# Designing a minibinder against GldH

How does a small protein grip a site made largely of loops, where greasy side chains lie among acidic groups and exposed backbone? It has to cover the nonpolar surface without stranding polar atoms that would otherwise bond to water. That is the problem posed by the gliding motility lipoprotein GldH, from Bacteroidota.

The target sequence: MRIFYHFIHIILFTIVFHSCDPDRVYEKNIRIPDGIWERNNPIRFEVIIQDTISPHNLYINIRNTGLYPVSNLYLFITTTAPSGHSVKDTVEIILADERGKWLGKGLGDIWDLQKLYKQNVRFAQKGMYVFEYEQAMRIEKLPFILDAGLRIEKSR

The starting design, a 65-residue minibinder: MNIKLEFYEYLKEKYKDKKIFRKLLSMPGVYEPISDDESKFILLDEKGNEKLVFRFKDGKFTLEK

Predicted complex (target, then binder):
């Protein structure tokens, strides 16, 4: 009888978790060391792609404090396909509006922004894709960015 | 120079213990402009209480609290 109740609890717990985010392929947030993002210190995401048929949406996650000094963040994003072919993009992320209001979701004066980076992208190759973010601001040591991340989900 | 970058440099010089300095950079923070030459920089603890309050006035940063 006690064993039967333990199995029921395990099954219910598993079911709840499986229904939370069915389209997510990948999501990882990397803490910027010591709260200082140095220009020559890129952050790296390694993503295994098995599905070359479905379209995907790619998002950039940025987590900043209210002391971040400007309204925007430039990134260089290098994407390397399993073949070794690389493409480098320059992306501007608007973190605050023209009045200085942070656009991210706030919790305790830390702001989480998720920006659509690419929409309806199909991965042509199966295997490991590498995404590398370099901060591309004019400031060598960029303070008050806490985390940067990558989310990949199937398009709806 | 941007005043928030000046605050970063002030913290770097004031808090030579890198453990303390790193903690301050990771805290939630509020910038509160008061006038063209006066502002406050507030660092919050994990409960949202004001743990450190710095004032910029007359070209100087001072710790108020």
């Amino acid at each position: 009888m006690r064993i039967f109740y333990h199995f029921i609890h395990i099954i219910l717990f598993t079911i709840v978790f499986h229904s939370c985010d069915p389209d997510r392929v990948y999501e990882k947030n990397i803490r910027i060391p010591d709260g200082i993002w140095e220009r020559n210190n890129p952050i790296r995401f390694e993503v295994i792609i098995q599905d070359t048929i479905s379209p995907h949406n790619l998002y950039i996650n940025i987590r900043n404090t209210g002391l971040y000094p400007v309204s925007n963040l430039y990134l260089f994003i290098t994407t390397t396909a399993p073949s070794g072919h690389s493409v480098k993009d320059t992306v501007e992320i608007i973190l605050a509006d023209e009045r200085g209001k942070w656009l991210g979701k706030g919790l305790g004066d830390i702001w989480d922004l998720q920006k659509l980076y690419k929409q309806n992208v199909r991965f042509a190759q199966k295997g490991m894709y590498v995404f590398e973010y370099e901060q591309a601001m004019r400031i060598e040591k960029l303070p008050f960015i806490l985390d940067a991340g990558l989310r990949i989900e199937k398009s709806r | 120079m941007n005043i928030k970058l000046e605050f970063y440099e002030y913290l770097k010089e004031k808090y030579k213990d890198k453990k303390i300095f790193r903690k301050l950079l990771s805290m939630p923070g509020v910038y509160e402009p008061i006038s063209d030459d006066e502002s406050k920089f507030i660092l919050l603890d994990e409960k949202g209480n004001e743990k450190l309050v710095f004032r910029f006035k007359d070209g100087k940063f001072t710790l108020e609290k």

Every structure and binding verdict here is a prediction from a computed interface, not a measurement. Each round tests one or more replacements in the binder against the baseline, the best design so far.

1. Is binding gained or reduced with Leu5 to Trp and Leu44 to Lys? Gained, the prediction says. In the binder's first helix, Trp5 keeps leucine's contacts with target Pro69 and Ile139, and its broad ring also reaches Pro143. In the second strand, Lys44 still lies against target Asp109 but adds a salt bridge. Binder Ser26 also picks up a hydrogen bond to the backbone of target Gly35. Either replacement could explain the gain, and both enter the baseline.

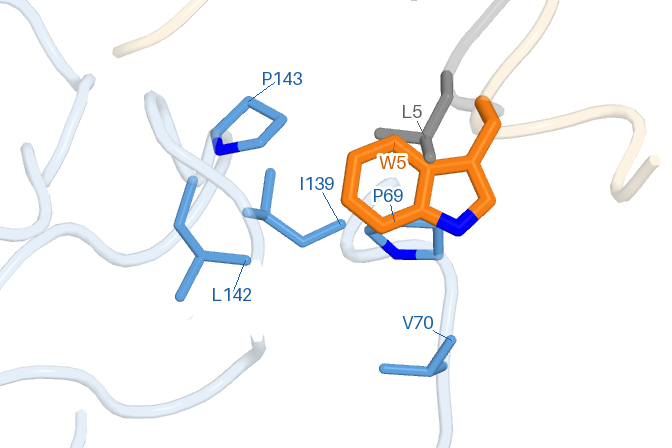
Leu5 to Trp, with the old side chain in gray, the new one in orange, and target residues including Pro69, Ile139 and Pro143 in blue. Dashes in these pictures mark polar contacts in a single prediction; the text follows the consensus of the predictions, so the two can differ.

2. What is the net effect of Lys4 to Val, Tyr8 to Phe, Arg22 to Ile and Met27 to Ala? A large predicted loss in binding, with no reliable bound position. In the baseline, Lys4 hydrogen-bonds to the backbone of target Gly66 and Tyr68, Tyr8 rests on target Pro143, Arg22 pairs with target Asp34, and Met27 grazes target Thr65. Valine and isoleucine side chains cannot supply those polar links, a plausible cause, though no replacement is isolated. The baseline stays.

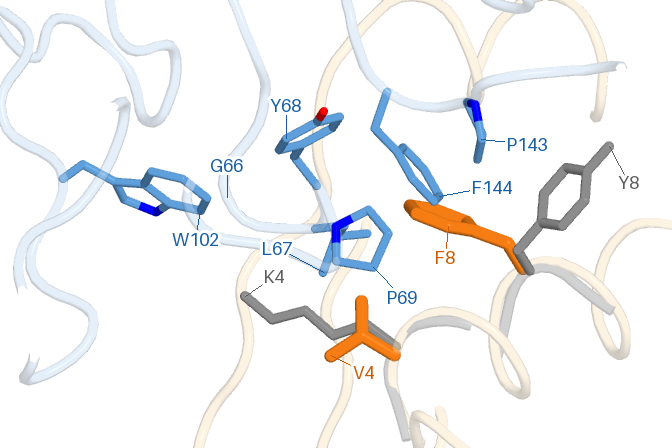
Lys4 to Val and Tyr8 to Phe, laid onto the baseline's pose, with target Gly66, Tyr68 and Pro143.

3. Is the variant with Leu25 to Gly and Ser26 to Asn a poorer binder than the baseline? Yes, it is predicted to be far poorer, and its placement is uncertain. Leu25, in the second helix, nestles against target Gly35, Ile36 and Phe144, while binder Ser26 bonds to the backbone of that glycine. Removing the leucine side chain probably leaves a gap and may loosen the helix, although the asparagine could contribute too. Neither is kept.

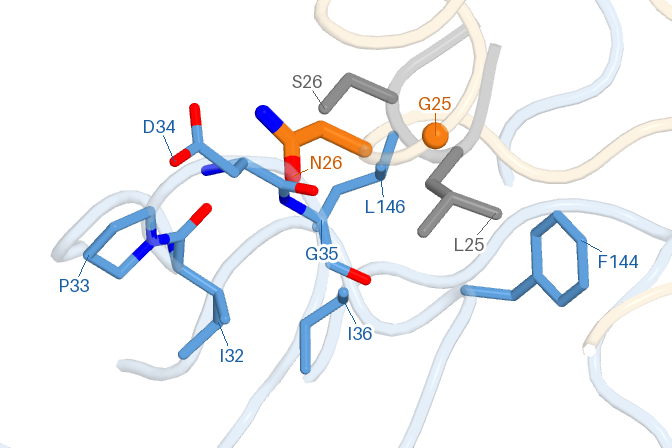
Leu25 to Gly and Ser26 to Asn, overlaid on the baseline's pose, with target Gly35, Ile36 and Phe144.

4. Consider Asn2 to Asp, Arg22 to Tyr, Gly29 to Met and Lys44 to Leu. Do they raise, lower or preserve binding? They lower predicted binding sharply, leaving no trustworthy complex. The binder gives up the charges that pair with target Asp34 and Asp109. Its Asn2 and Gly29, which hydrogen-bond to the backbone of target Pro69 and Gly66 respectively, change too, and methionine may crowd that close approach. The causes cannot be separated, and the baseline holds.

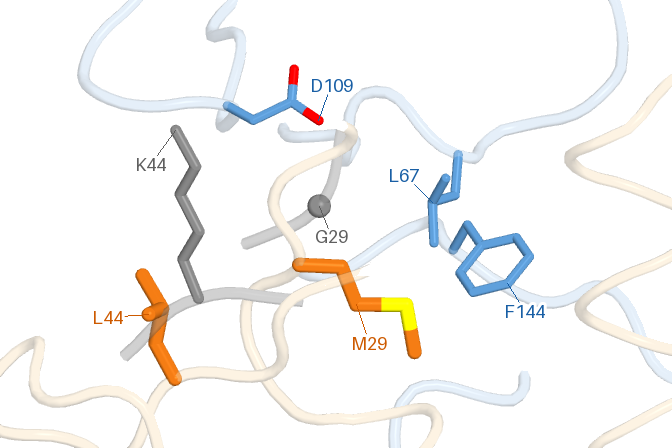
Gly29 to Met and Lys44 to Leu, with target Leu67, Asp109 and Phe144.

5. Do Asn2 to Gln, Lys4 to Met, Phe21 to Tyr and Leu25 to Pro make this a weaker binder? Yes, much weaker by prediction, with no dependable pose. Binder Asn2 and Lys4 normally bond to backbone in the target loop from Gly66 to Pro69, while binder Phe21 brushes target Ile36 and Leu25 presses against it. Methionine lacks lysine's hydrogen-bonding tip, and proline may distort the second helix. Both are reasonable suspects, and the whole set is dropped.

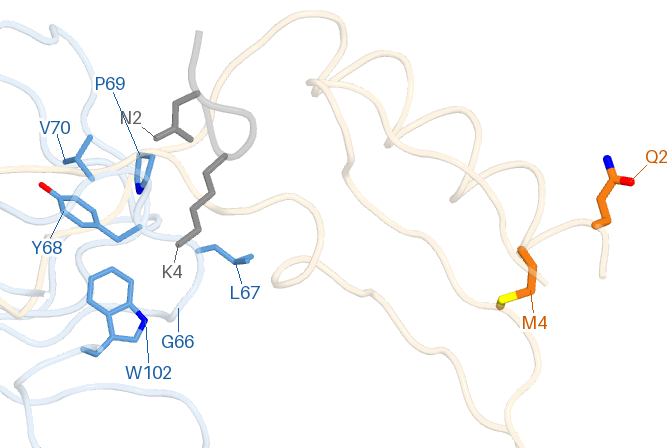
Lys4 to Met and Asn2 to Gln, laid onto the baseline's pose, with target Gly66, Leu67, Tyr68 and Pro69.

6. Is Phe7 to His beneficial, detrimental or neutral? Strongly detrimental to predicted binding. Phe7, in the first helix, leans on target Leu67, whereas the histidine variant cannot be placed with confidence. Here the loss belongs to a single replacement. Histidine is also a flat ring, but smaller and more polar, which suggests that this spot needs a hydrophobic partner for the leucine. The baseline keeps Phe7.

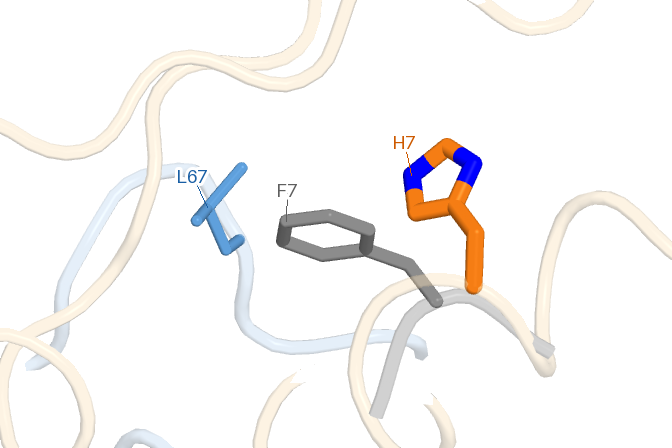
Phe7 to His, overlaid on the baseline's pose, beside target Leu67.

7. Is binding gained or reduced with Tyr31 to Met? Gained, as modelled. In the first strand, Tyr31 only skims target Gly66 and Leu67, and Met31 only skims Leu67, so its own contacts explain little. However, binder Phe41 recovers a contact with Leu67 that it has in the starting design. The slimmer, flexible methionine may let its neighbors settle around that leucine. Met31 joins the baseline.

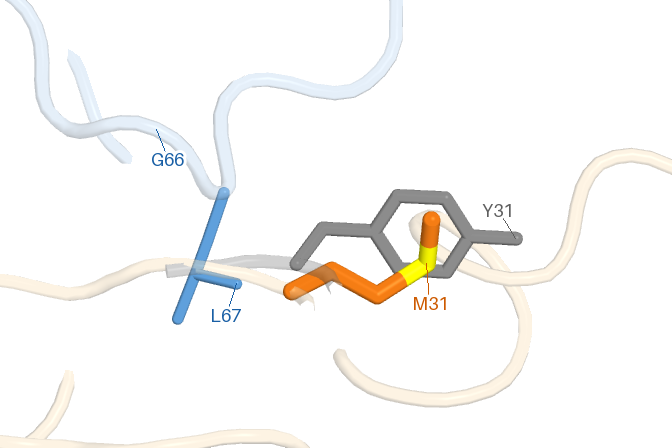
Tyr31 to Met, with target Gly66 and Leu67.

8. What is the net effect of Met31 to Gln and Lys44 to Asn? Essentially none on predicted binding. Gln31 stays at the fringe, near target Gly66 and Leu67, while Asn44 trades the salt bridge with target Asp109 for a hydrogen bond. Elsewhere, binder Gly29 gains a backbone hydrogen bond with Asp109, and binder Glu46 forms a salt bridge with target Arg63 and touches target Ile110. These additions may offset the lost charge pair. The baseline is unchanged.

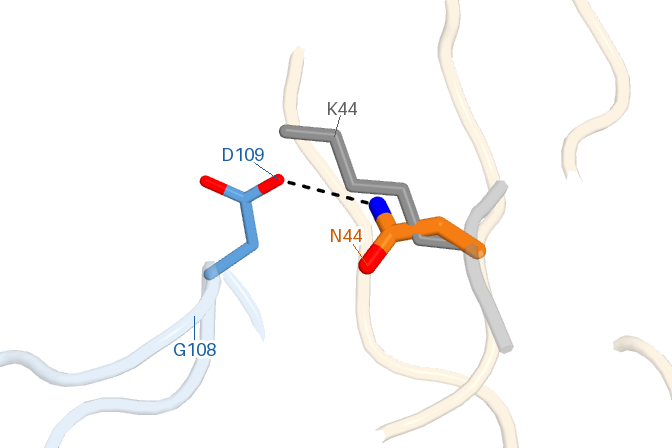
Lys44 to Asn, with target Gly108 and Asp109.

9. Is the variant with Lys4 to Met and Val30 to Ile a poorer binder? Yes, far poorer in the prediction, and no convincing pose emerges. Baseline Lys4 lies along target Leu67 and Pro69 and hydrogen-bonds to the backbone of Gly66, while binder Val30 touches target Asp109. Methionine can mimic lysine's greasy stem but not its amino group, so that bond may matter. Isoleucine's extra bulk cannot be ruled out, and both are discarded.

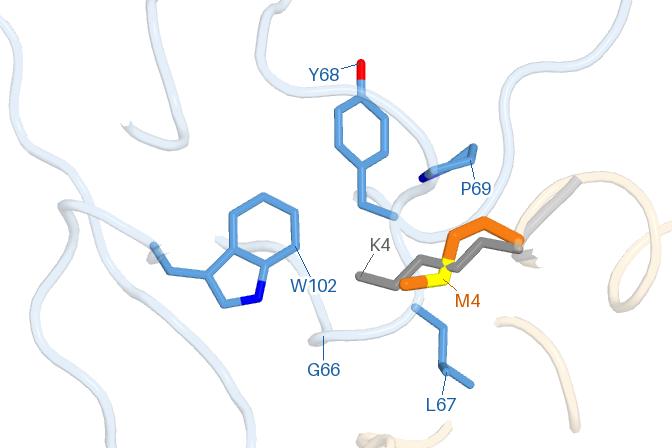
Lys4 to Met, laid onto the baseline's pose, with target Gly66, Leu67 and Pro69.

10. Consider Leu25 to Val, Pro28 to Ala, Val30 to Lys and Leu52 to Phe. Do they raise, lower or preserve binding? They are predicted to raise it. Val25 keeps target Ile36 and Phe144 and exchanges Gly35 for Pro143. Ala28 retains target Asp109 and Ile110, Lys30 meets Asp109 without a salt bridge, and position 52 still makes no lasting contact. Binder Phe21 now settles on target Ile36, while binder Ser26 and Leu43 lose their links to target Gly35 and Leu67 respectively. A snugger hydrophobic fit or added positive charge near Asp109 could be responsible. All four enter the baseline.

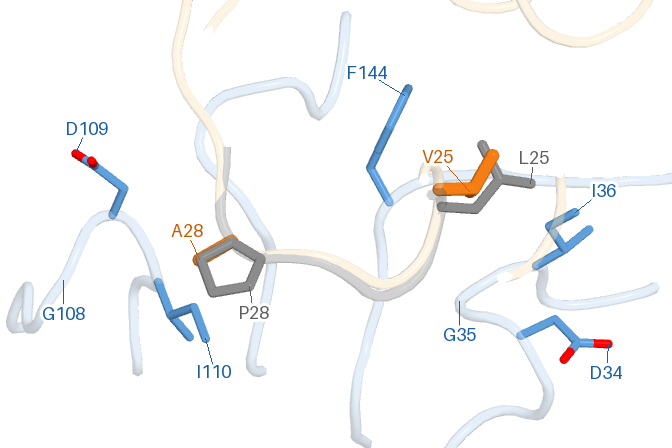
Leu25 to Val and Pro28 to Ala, with target Ile36, Asp109, Ile110 and Phe144.

11. Do Phe7 to Met, Arg22 to Glu, Met27 to Leu and Lys30 to Arg make this a weaker binder? Yes, it is expected to be weaker. Met7 loses the ring's contact with target Leu67, and Glu22 puts a negative charge beside target Asp34 in place of a salt bridge. Leu27, like methionine, only grazes target Thr65. Arg30 does gain a salt bridge with target Asp109, and binder Ser26 bonds to target Gly35 again, but the losses apparently outweigh these gains. The baseline stands.

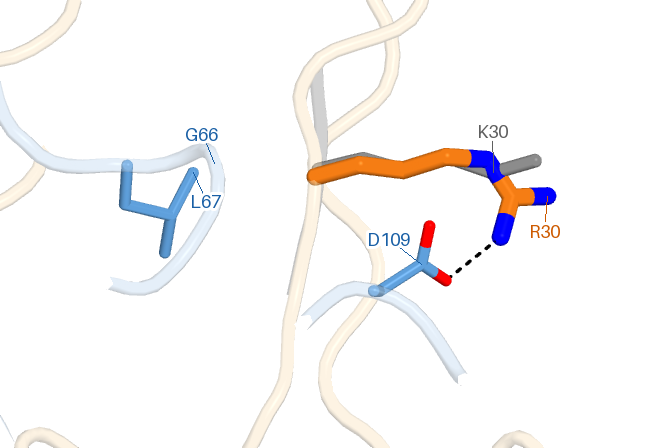
Lys30 to Arg, with target Gly66, Leu67 and Asp109.

12. Is Phe54 to Tyr beneficial, detrimental or neutral? Neutral for computed binding. Position 54 belongs to the binder's third strand, and neither ring makes steady contact with the target, so the added hydroxyl seems to have nothing to offer the interface. The baseline retains Phe54.

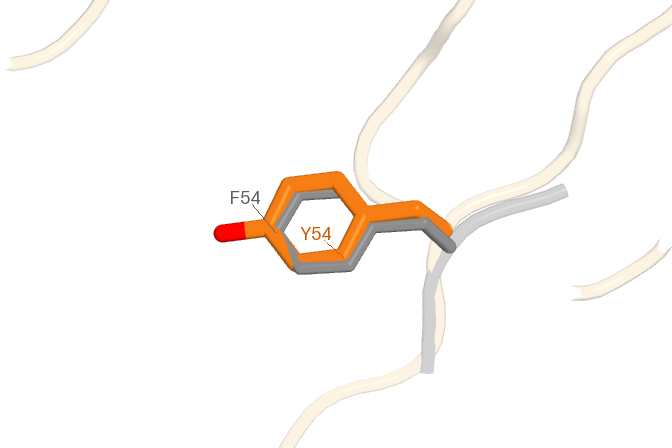
Phe54 to Tyr, with no target residue close enough to be drawn.

13. Is binding gained or reduced with Asn2 to Met, Trp5 to Tyr, Arg22 to Asp and Gly29 to Tyr? Greatly reduced by prediction, with no credible bound arrangement. In the baseline, Asn2 bonds to the backbone of target Pro69, Trp5 spans target Pro69, Ile139 and Pro143, Arg22 pairs with target Asp34, and Gly29 meets target Gly66 backbone to backbone. A lost hydrogen bond, a smaller ring, charge repulsion and crowding could each contribute. None is carried forward.

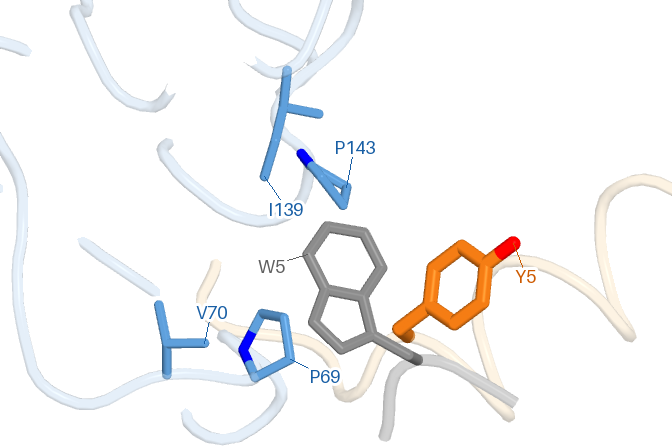
Trp5 to Tyr, overlaid on the baseline's pose, with target Pro69, Val70, Ile139 and Pro143.

14. What is the net effect of Lys51 to Ala? Modelled binding stays about the same. Neither residue at this third-strand position engages the target consistently, which probably explains why the long side chain and its charge are dispensable. The baseline keeps its lysine.

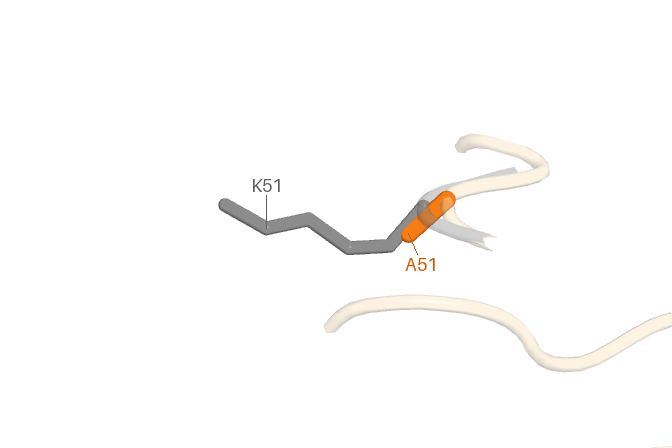
Lys51 to Ala, with no target residue near enough to show.

15. Is the Lys47 to Glu variant a poorer binder than the baseline? No, it is predicted to be roughly equivalent. This binder loop position has no stable target contact before or after, and reversing a charge seems to matter little without a partner across the interface. The replacement is not adopted.

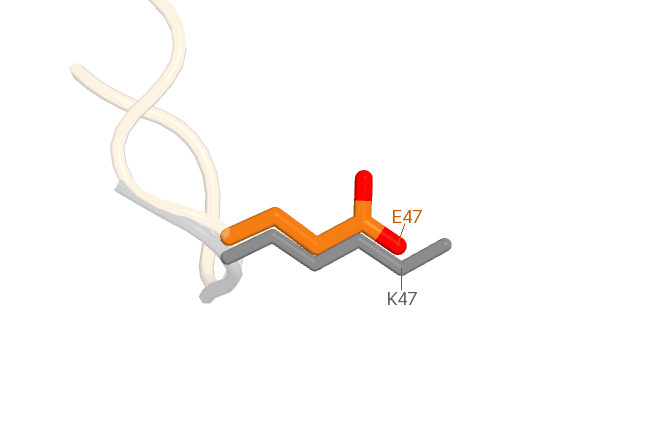
Lys47 to Glu, with no target residue within drawing range.

16. Consider Ile3 to Pro and Phe54 to Tyr. Do they raise, lower or preserve binding? They preserve it, as computed. Neither position holds on to the target in either form. Proline often disrupts helices, but position 3 is at the start of the first helix, where its ring is generally easier to accommodate. The baseline remains as it is.

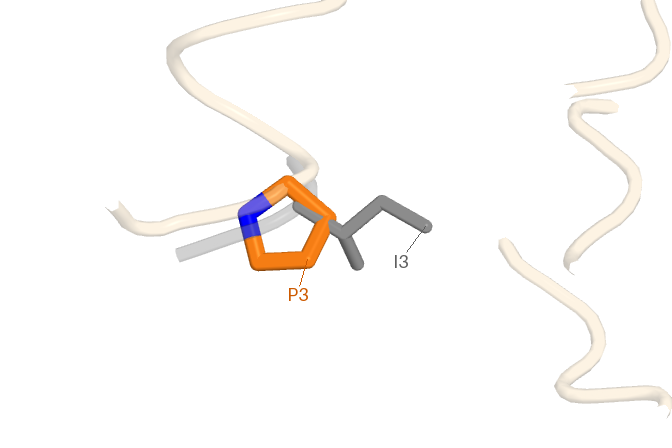
Ile3 to Pro, with no target residue close enough to appear.

17. Do Asp37 to Asn and Lys51 to Ala make this a weaker binder? No, predicted binding is about unchanged. The replacements remove a negative charge from a binder loop and a positive one from the third strand. Neither site has a persistent target contact before or after, and neither replacement is kept.

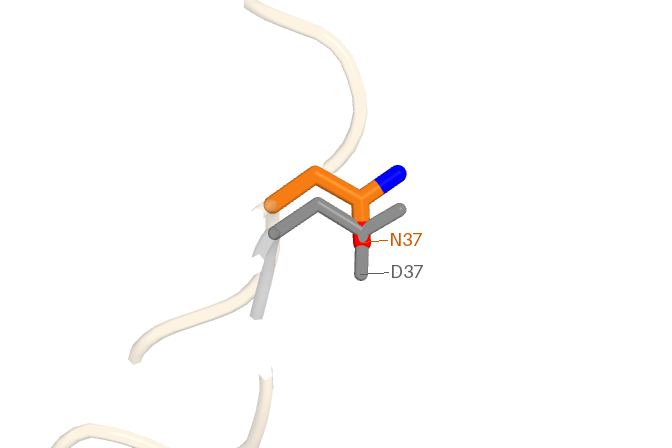
Asp37 to Asn, with no target residue near enough to be drawn.

The best design is the baseline from round 10, carrying Trp5, Val25, Ala28, Lys30, Met31, Lys44 and Phe52. It is predicted to bind far better than the starting design, and its interface is modelled with confidence.

Its sequence: MNIKWEFYEYLKEKYKDKKIFRKLVSMAGKMEPISDDESKFILKDEKGNEKFVFRFKDGKFTLEK

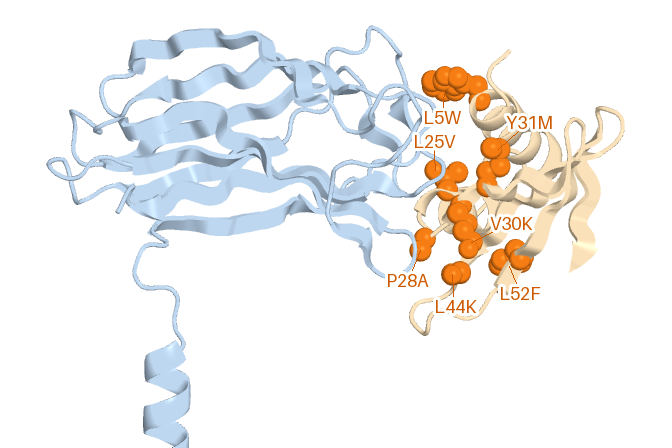
The whole final complex, with the target in pale blue, the binder in pale orange, and side chains that differ from the start as orange spheres.

What does GldH want from a binder? First, the predictions favor hydrophobic cover. Binder Phe7 and Phe41 meet target Leu67, with methionine preferred to tyrosine at nearby position 31. The large ring of Trp5 spans target Pro69, Ile139 and Pro143, while binder Tyr8, Phe21 and the compact Val25 together cover target Ile36, Pro143 and Phe144.

They also favor partners for the polar groups. Binder Asn2, Lys4 and Gly29 hydrogen-bond to target backbone at Pro69 and Gly66. Positive Arg22 pairs with target Asp34, with binder Ser26 alongside. Binder Ala28, Lys30 and Lys44 surround target Asp109, although one variant with a hydrogen-bonding asparagine at 44 does about as well.

The clearest thing to avoid is histidine at position 7. On the less direct evidence of combined replacements, the predictions also disfavor a nonpolar residue at 4, an acidic or uncharged one at 22, glycine or proline at 25, and bulk at 29. The replacements tried at 3, 37, 47, 51 and 54, all without steady target contact, leave predicted binding much as it is.